A minibinder against a Neisseriaceae DNA-binding domain-containing protein, swap by swap

The starting design was a 69-residue minibinder with three helices and an extended tail, modelled against a DNA-binding domain-containing protein from Neisseriaceae (the sequence may be just one domain of it).

Target: MSEAKISSAEFQAMLANYVRDPSQPAPPGMPAERLAVYNRLVRNNIKNFLDLCFSDSQHFADAALWERLQNRFLAEAKPESPFFNDIPAQFLAYAQSKNGADKLPDNVLAMMDFETALLHAETALLPESDGSWQDDTLLRFSPAARLTHYPCDFVSSGLERLDEGETAVLTWRNPHNEVYYRKLENTDLFLLEHFSSQDDSLNSLAAALYELTGNSAEAWLRDAVGAWIKAGVLLPVAD

Starting design: MSFFEEPPSEFIEKKLRNFEILDEDDFPLLEYITFFGTGGDVDAEFVRFTYEEFQEILRRRRRRYRRER

Computed backbone of the complex, before any changes:
């Protein structure tokens, strides 16, 4: 008969679990009405975070489904990261796990992914750099940048439509802490896909392309690499 | 009460065991333990700071990100 004799750790876990999901056992000595208020407040704040992050994509979702997914997310989520900044990506993963009537359209999920990429660009940690580089300097893809292939084009319409069509989109943060996005095509897409998969130098890439094609690409590569370094998409690796 | 060295779960527990009602300043701590659990190596000051940073980042998103042509 160890009434009300639970450890601090047990009480804390029961509180958190009950506030997250009222179907769980309530911590002893807590009025259910107060715990219900706490559940509602937490749920509303998570909803506000998600609505702010997905401010464009939510307008393409069925409103009732969107709200239902948000309401269930708190109770069902299994967070893998203890950072508030990761909540929107976790909600996207949660939404992607659904099937049938609970699944958002693939083009809506694609735009949600784009909005998480913008948040990533805003929040990612960047190394210190003075921007100096030489032809043999190792260059890396910015940790704030993402290159993603989507099944739709929301870029050309200024985020107002989800036009069908495979689209490569780059998101990044520039040296002035401004977040940008654009479509990538042709040689820019080739170049940045290369760097998205591996670090390399101008000299090394130029040599590889010459070996592969028999043609010098050095002038073109120098101009393009220089522009992407200036934009902050490629970063010199300091030694 | 000092937040610097106290985990959010301990802060919330102590307040509730003292029959106090959680207020707006406690909400980031309650939300943290509710969503992320109680076993982390973070203190209340870290949670409040990161909560405020995230709110500010989200408020800034009302300004449009720039499309490059």
């Amino acid at each position: 008969m160890s009434e009300a004799k639970i450890s601090s750790a047990e009480f804390q876990a029961m509180l958190a679990n009950y506030v997250r999901d009222p179907s769980q056992p309530a911590p002893p000595g807590m009025p259910a009405e107060r715990l219900a208020v706490y559940n509602r407040l937490v749920r509303n704040n998570i909803k506000n975070f998600l609505d702010l992050c997905f401010s464009d994509s939510q307008h393409f979702a069925d409103a009732a489904l969107w709200e239902r997914l948000q309401n269930r997310f708190l109770a069902e989520a299994k967070p893998e990261s203890p950072f508030f900044n990761d909540i929107p990506a976790q909600f996207l993963a949660y939404a992607q796990s659904k099937n049938g009537a609970d699944k958002l359209p693939d083009n809506v999920l694609a735009m949600m992914d784009f909005e998480t990429a913008l948040l990533h660009a805003e929040t990612a940690l960047l190394p210190e750099s003075d921007g100096s580089w030489q032809d043999d300097t190792l260059l890396r893809f910015s940790p704030a940048a993402r290159l993603t292939h989507y099944p739709c084009d929301f870029v050309s319409s200024g985020l107002e439509r989800l036009d069908e069509g495979e689209t490569a989109v780059l998101t990044w943060r520039n040296p002035h802490n401004e977040v940008y996005y654009r479509k990538l095509e042709n040689t820019d897409l080739f170049l940045l896909e290369h760097f998205s998969s591996q670090d390399d130098s101008l000299n090394s890439l130029a040599a590889a392309l010459y070996e592969l094609t028999g043609n010098s690409a050095e002038a073109w590569l120098r101009d393009a690499v220089g522009a992407w370094i200036k934009a902050g998409v490629l970063l010199p690796v300091a030694d | 009460m000092s937040f610097f060295e106290e985990p959010p779960s301990e802060f919330i527990e102590k307040k509730l065991r003292n029959f106090e009602i959680l207020d707006e300043d406690d909400f980031p701590l309650l939300e943290y333990i509710t969503f992320f659990g109680t076993g982390g190596d973070v203190d209340a000051e870290f949670v409040r700071f990161t909560y405020e940073e995230f709110q500010e980042i989200l408020r800034r998103r009302r300004r449009r990100y720039r499309r490059e042509r």

The binder's first helix lay against target S8, F11, Q12 and L15. Its second ran past target Y38, V42 and N45 and set phenylalanines against the region from target F73 to Q90. Its third covered target F49, C53 and F84, and the tail formed backbone hydrogen bonds with a target strand at V179 and Y181.

Nothing was measured: all structures and outcomes here are computer predictions. Each mutant was compared with the baseline, meaning the best design up to that point, and every swap was in the binder.

1. R61K changed a third-helix arginine that rested on target C53 and hydrogen-bonded to the backbone of target C53 and E115. The swap was predicted to be tolerated, with no gain, so the baseline stayed. Lysine kept the contacts with target C53 and made a salt bridge to target E115, which suggests that either long, positive side chain can serve here.

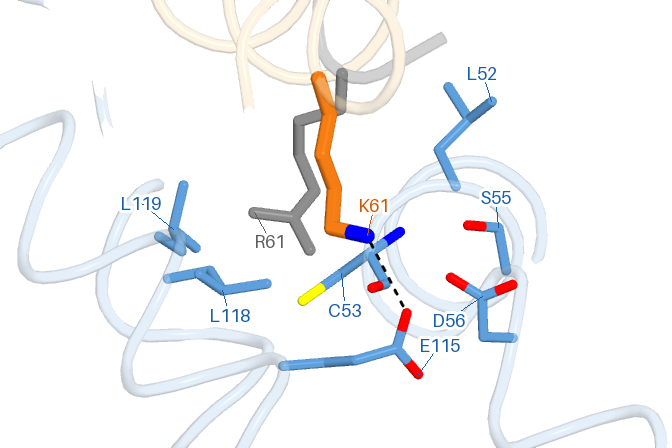
R61K near target C53 and E115, with the old side chain in gray, the new one in orange and target residues in blue. Throughout, dashed lines are the polar contacts of just the one model drawn; the text follows the consensus of the predictions, so the two can differ.

2. R69F replaced the binder's terminal arginine, which only grazed target R182. The modelled interaction stayed about the same, and the swap was not kept. Phenylalanine made equally little contact, probably leaving its ring nothing to bury against. Elsewhere, binder R61 traded its hydrogen bond to the backbone of target E115 for a salt bridge.

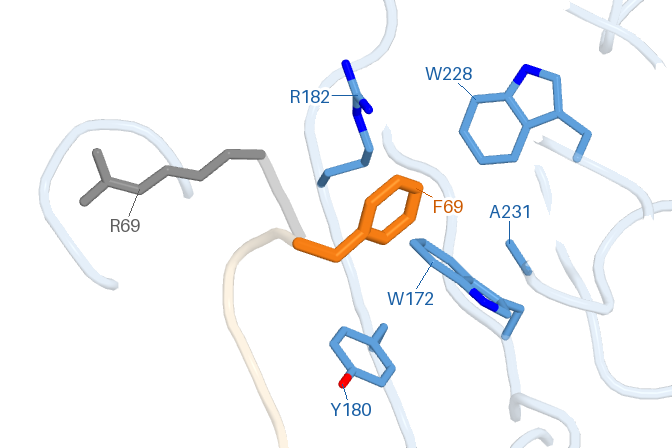
R69F near target W172, Y180 and R182, with the old binder superimposed on the new pose.

3. R61E and R66Q were made together. Binder R61 had contacted target C53 and E115, while binder R66 lay on target Y180 and paired its backbone with target V179 and Y181. This mutant was predicted to bind worse and was dropped. It could not be placed reliably on the target. Repulsion between the new glutamate and target E115 is plausible, given that lysine was tolerated, but neither swap was tested alone.

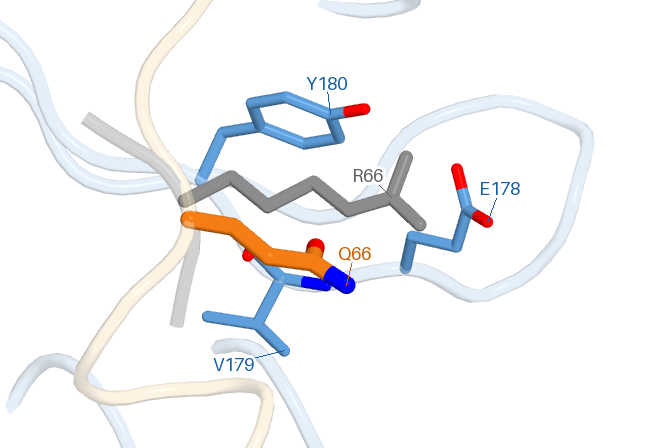
R66Q beside target E178, V179 and Y180.

4. F27L exchanged a second-helix phenylalanine that touched target L41. No real change in affinity was expected, and the baseline kept phenylalanine. Leucine reached target L41, V42 and N45. Binder F35 picked up target I46, while binder F35 and F36 both lost target P79, so gains and losses may have cancelled.

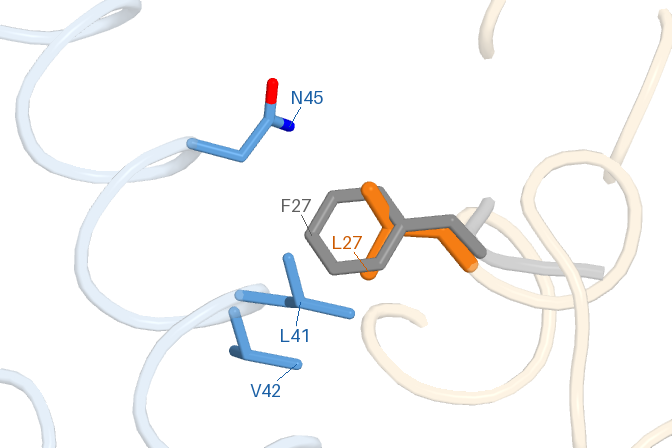
F27L with target L41, V42 and N45.

5. E20R reversed the charge of a loop residue that had no consistent contact with the target. The modelled interaction got weaker, so glutamate stayed. No dependable bound structure emerged, and the contacts do not explain why. An effect on the loop's shape or on longer-range electrostatics is possible.

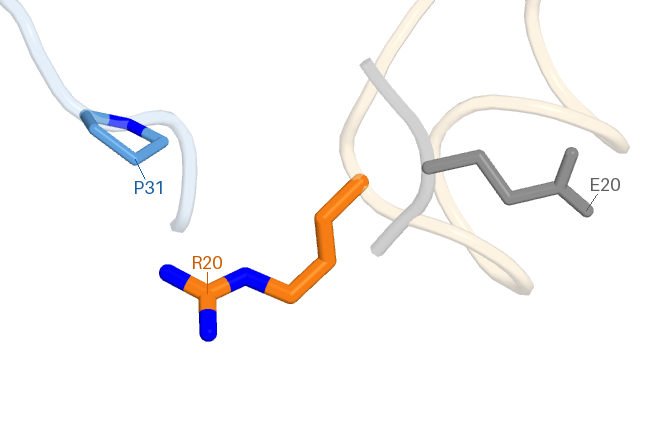
E20R near target P31.

6. L16W and L30I altered two leucines, the first lying against target L15 and M30 and the second against target Y38 and V42. The pair was predicted to be severely damaging and was discarded. The binder's placement became uncertain. Tryptophan may have been too bulky, or the beta-branched isoleucine may have fitted its helix poorly, and the two effects cannot be separated.

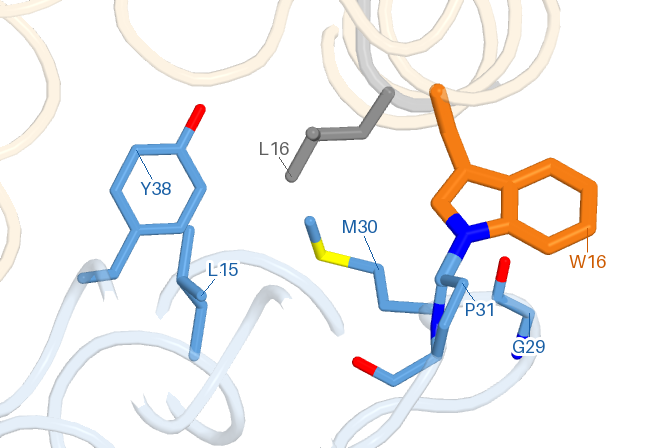
L16W among target L15, M30, P31 and Y38.

7. T38I came with F54L. Binder T38 had touched target Q12, and binder F54 had nestled among target F49, F84, N85, P88 and L119. Together they were expected to reduce affinity, and neither was kept. There was no trustworthy pose to inspect. Leucine may have underfilled the largely hydrophobic pocket, though losing the threonine hydroxyl could also have mattered.

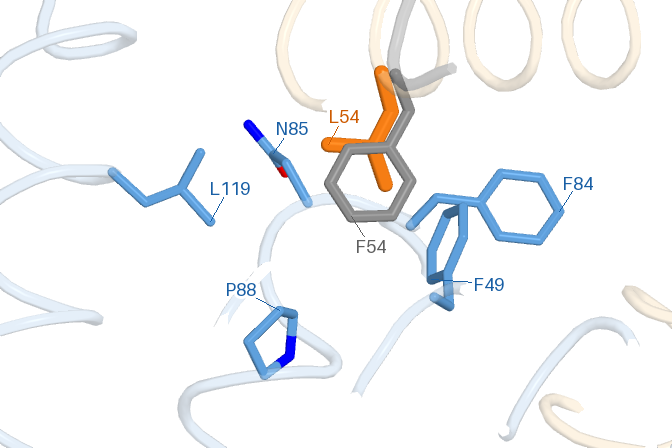
F54L among target F49, F84, N85, P88 and L119.

8. L16V and R66K changed the leucine on target L15 and M30 and the arginine running along target V179, Y180 and Y181. This mutant was predicted to bind better and became the baseline. Valine kept the old partners and added target F11 and Y38, while lysine preserved the strand pairing and formed a salt bridge with target E178. Binder F19 also gained contacts with target M30, P31 and R34, although binder L22 lost its backbone hydrogen bond to target Y38. Better seating of the first helix, the new charge pair, or both could be responsible.

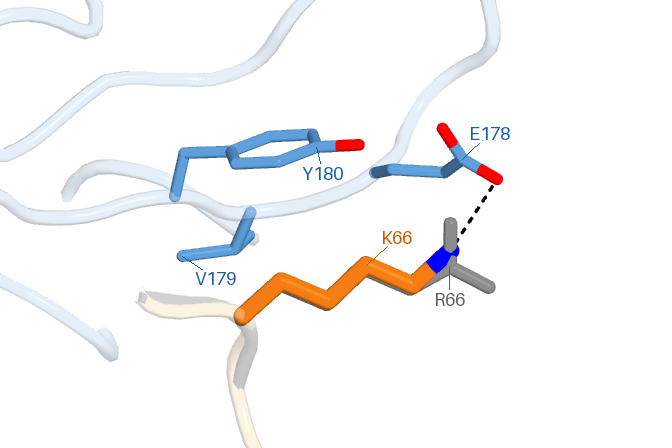
R66K beside target E178, V179 and Y180.

9. S9A and L30N replaced a serine hydrogen-bonded to target Q12 and the leucine resting on target Y38 and V42. The combination was expected to hurt badly, and the baseline stood. No reliable binding arrangement was found. Alanine has no hydroxyl to offer, and asparagine would put a polar amide on a greasy patch, so either could have contributed.

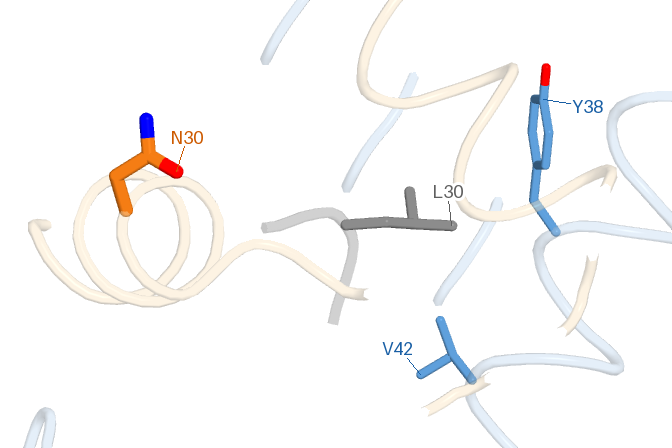
L30N next to target Y38 and V42, with the mutant superimposed on the earlier design's pose.

10. F19G removed the side chain of a loop residue that lay on target M30, P31 and R34 and hydrogen-bonded to that arginine through its backbone. The modelled interaction got stronger, and the swap was carried forward. Glycine only brushed target R34. Binder L22 regained its hydrogen bond to target Y38 and binder R61 settled against target C53, while binder V16 lost target L15 and Y38. Glycine's backbone freedom may have let the loop sit more comfortably.

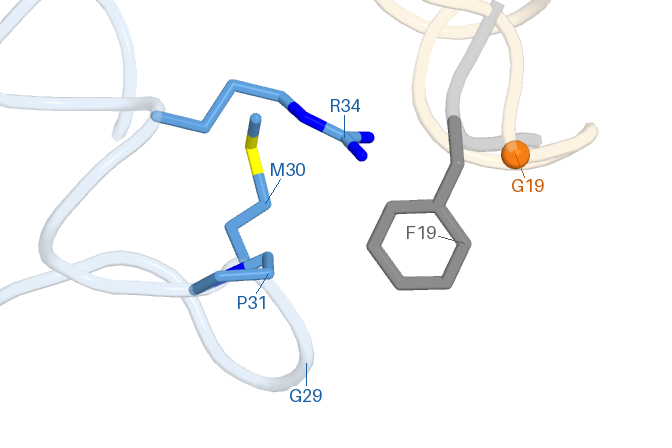
F19G near target G29, M30, P31 and R34.

11. F36W was paired with V47E. Binder F36 had fitted against target S81, P82, F83, F84 and I87, and binder V47 had also touched target F84. Predicted binding was far worse, so both were dropped. The mutant had no well-defined position on the target. The larger ring may have crowded the target loop, or a charge may have been costly beside target F84.

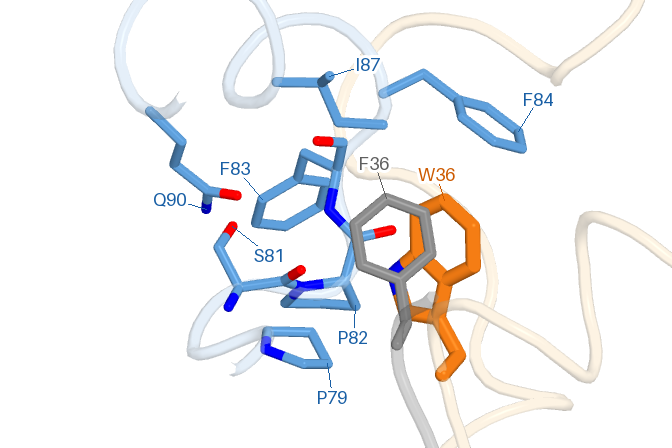
F36W against target S81, P82, F83, F84 and I87.

12. T50V replaced the hydroxyl with a methyl on a third-helix residue in marginal contact with target F84. It was expected to reduce affinity sharply and was not kept. Valine's contact with that ring was just as marginal, so the interface offers no explanation. The hydroxyl might matter within the binder itself.

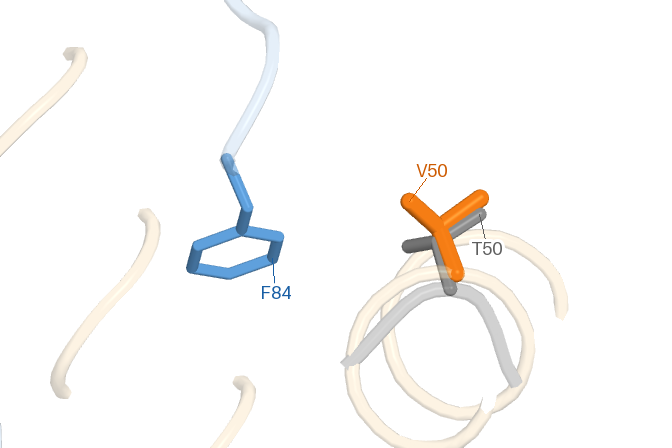
T50V near target F84.

13. E10N shortened and neutralized a first-helix glutamate that scarcely reached target Q12. The modelled interaction became much weaker, leaving the baseline unchanged. Asparagine actually gained a hydrogen bond to target Q12, so the contacts do not account for the drop. One possibility is that asparagine, a poorer helix former than glutamate, destabilized the helix.

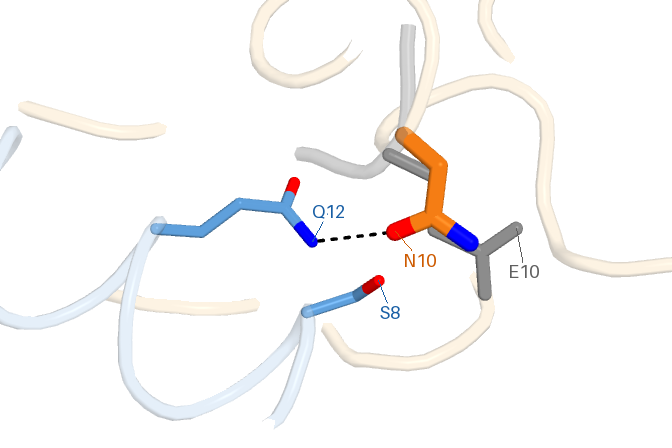
E10N near target S8 and Q12.

14. F27L came up again, now on a baseline carrying L16V, F19G and R66K, in which the phenylalanine touched target L41, V42 and N45. Here it was predicted to be advantageous and joined the baseline. Leucine kept the same partners, while binder F35 gained target I46 and binder L30 lost target V19. Since the same swap was neutral in mutant 4, its value probably depended on how the intervening swaps had positioned the binder.

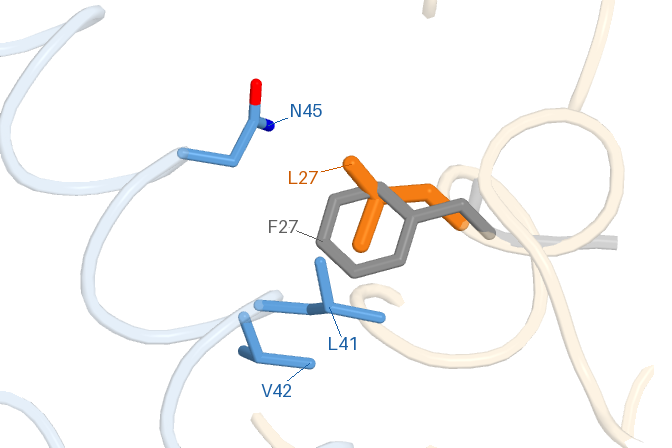
F27L alongside target L41, V42 and N45.

15. T38W put tryptophan in place of the loop threonine touching target Q12. The swap was expected to hurt and was left behind. The large ring found no partner beyond that glutamine, and contacts disappeared between binder I21 and target R34, binder T34 and target L74, and binder F35 and target I46. Its bulk may have nudged the second helix. A preference for a small polar residue would also fit mutant 7, though T38I was not isolated there.

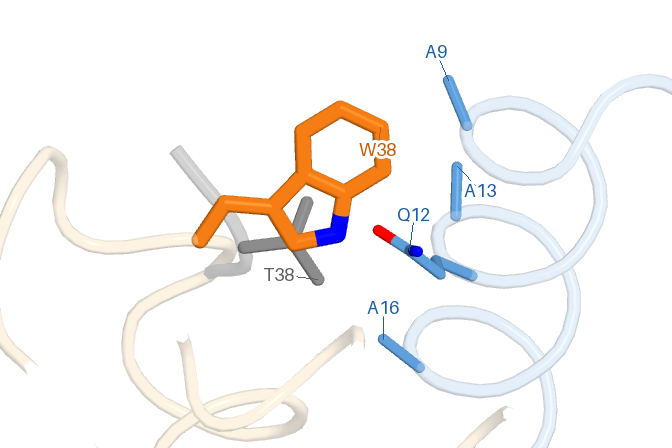
T38W near target A9, Q12, A13 and A16.

16. E31T changed a second-helix glutamate that lay against target V42, I46 and F84 and hydrogen-bonded to target N45. It was expected to enhance affinity and was kept. Threonine retained the hydrogen bond and gave up the other contacts. Binder I21, F35 and F54 also lost touch with target R34, I46 and L119, respectively. A likely reading is that threonine supplied the hydrogen bond without the cost of burying a charge among hydrophobic residues.

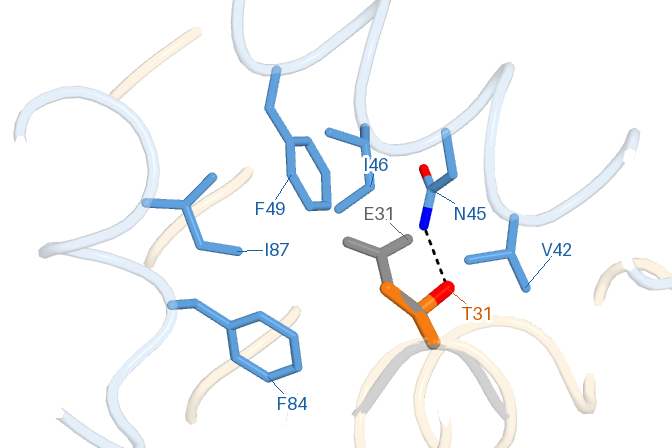
E31T among target V42, N45, I46 and F84.

The best design overall was mutant 16, carrying L16V, F19G, F27L, E31T and R66K. It was predicted to bind far better than the starting design, and its interface was modelled with confidence.

Final design: MSFFEEPPSEFIEKKVRNGEILDEDDLPLLTYITFFGTGGDVDAEFVRFTYEEFQEILRRRRRRYKRER

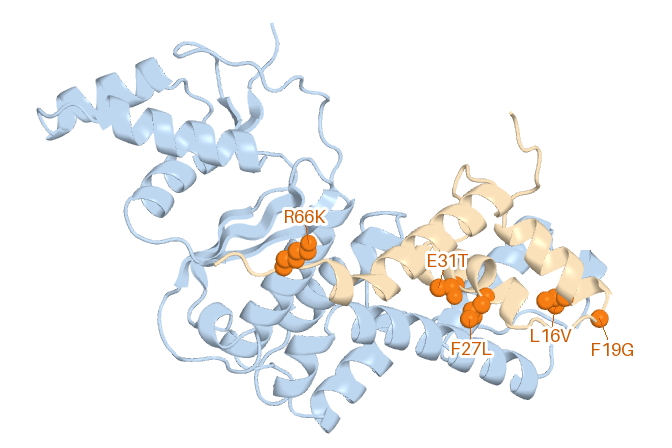
The whole final complex, with the target in pale blue, the binder in pale orange and the side chains that differ from the start as orange spheres.

For this target, the predictions favored a hydrophobic center. Binder F35, F36, V47, Y51, F54 and L58 covered the surface around target F49, F73, F84 and I87, while binder L27 and L30 covered target Y38, L41 and V42. Within that region, binder position 31 did better with a small, neutral hydrogen-bonding partner for target N45 than with glutamate. Near the first helix, the best model had a compact hydrophobic residue at binder 16, glycine at 19, and polar S9 and E13 facing target Q12.

At the other end, the predictions favored a positive side chain at binder 61, near target E115, and a tail paired with the backbone of target V179 and Y181. The final model added salt bridges from binder R60 and R64 to target E122, binder K66 to target E178, and binder E68 to target R182.

The clearest swaps to avoid, each predicted to hurt on its own, were E10N, E20R, T38W and T50V, even though binder 10, 20 and 50 had little or no target contact. The predictions also disfavored mutants with tryptophan at binder 16 or 36, isoleucine or asparagine at 30, leucine at 54, or glutamate at 47 or 61, but each of those came with a second swap, so the individual blame is uncertain.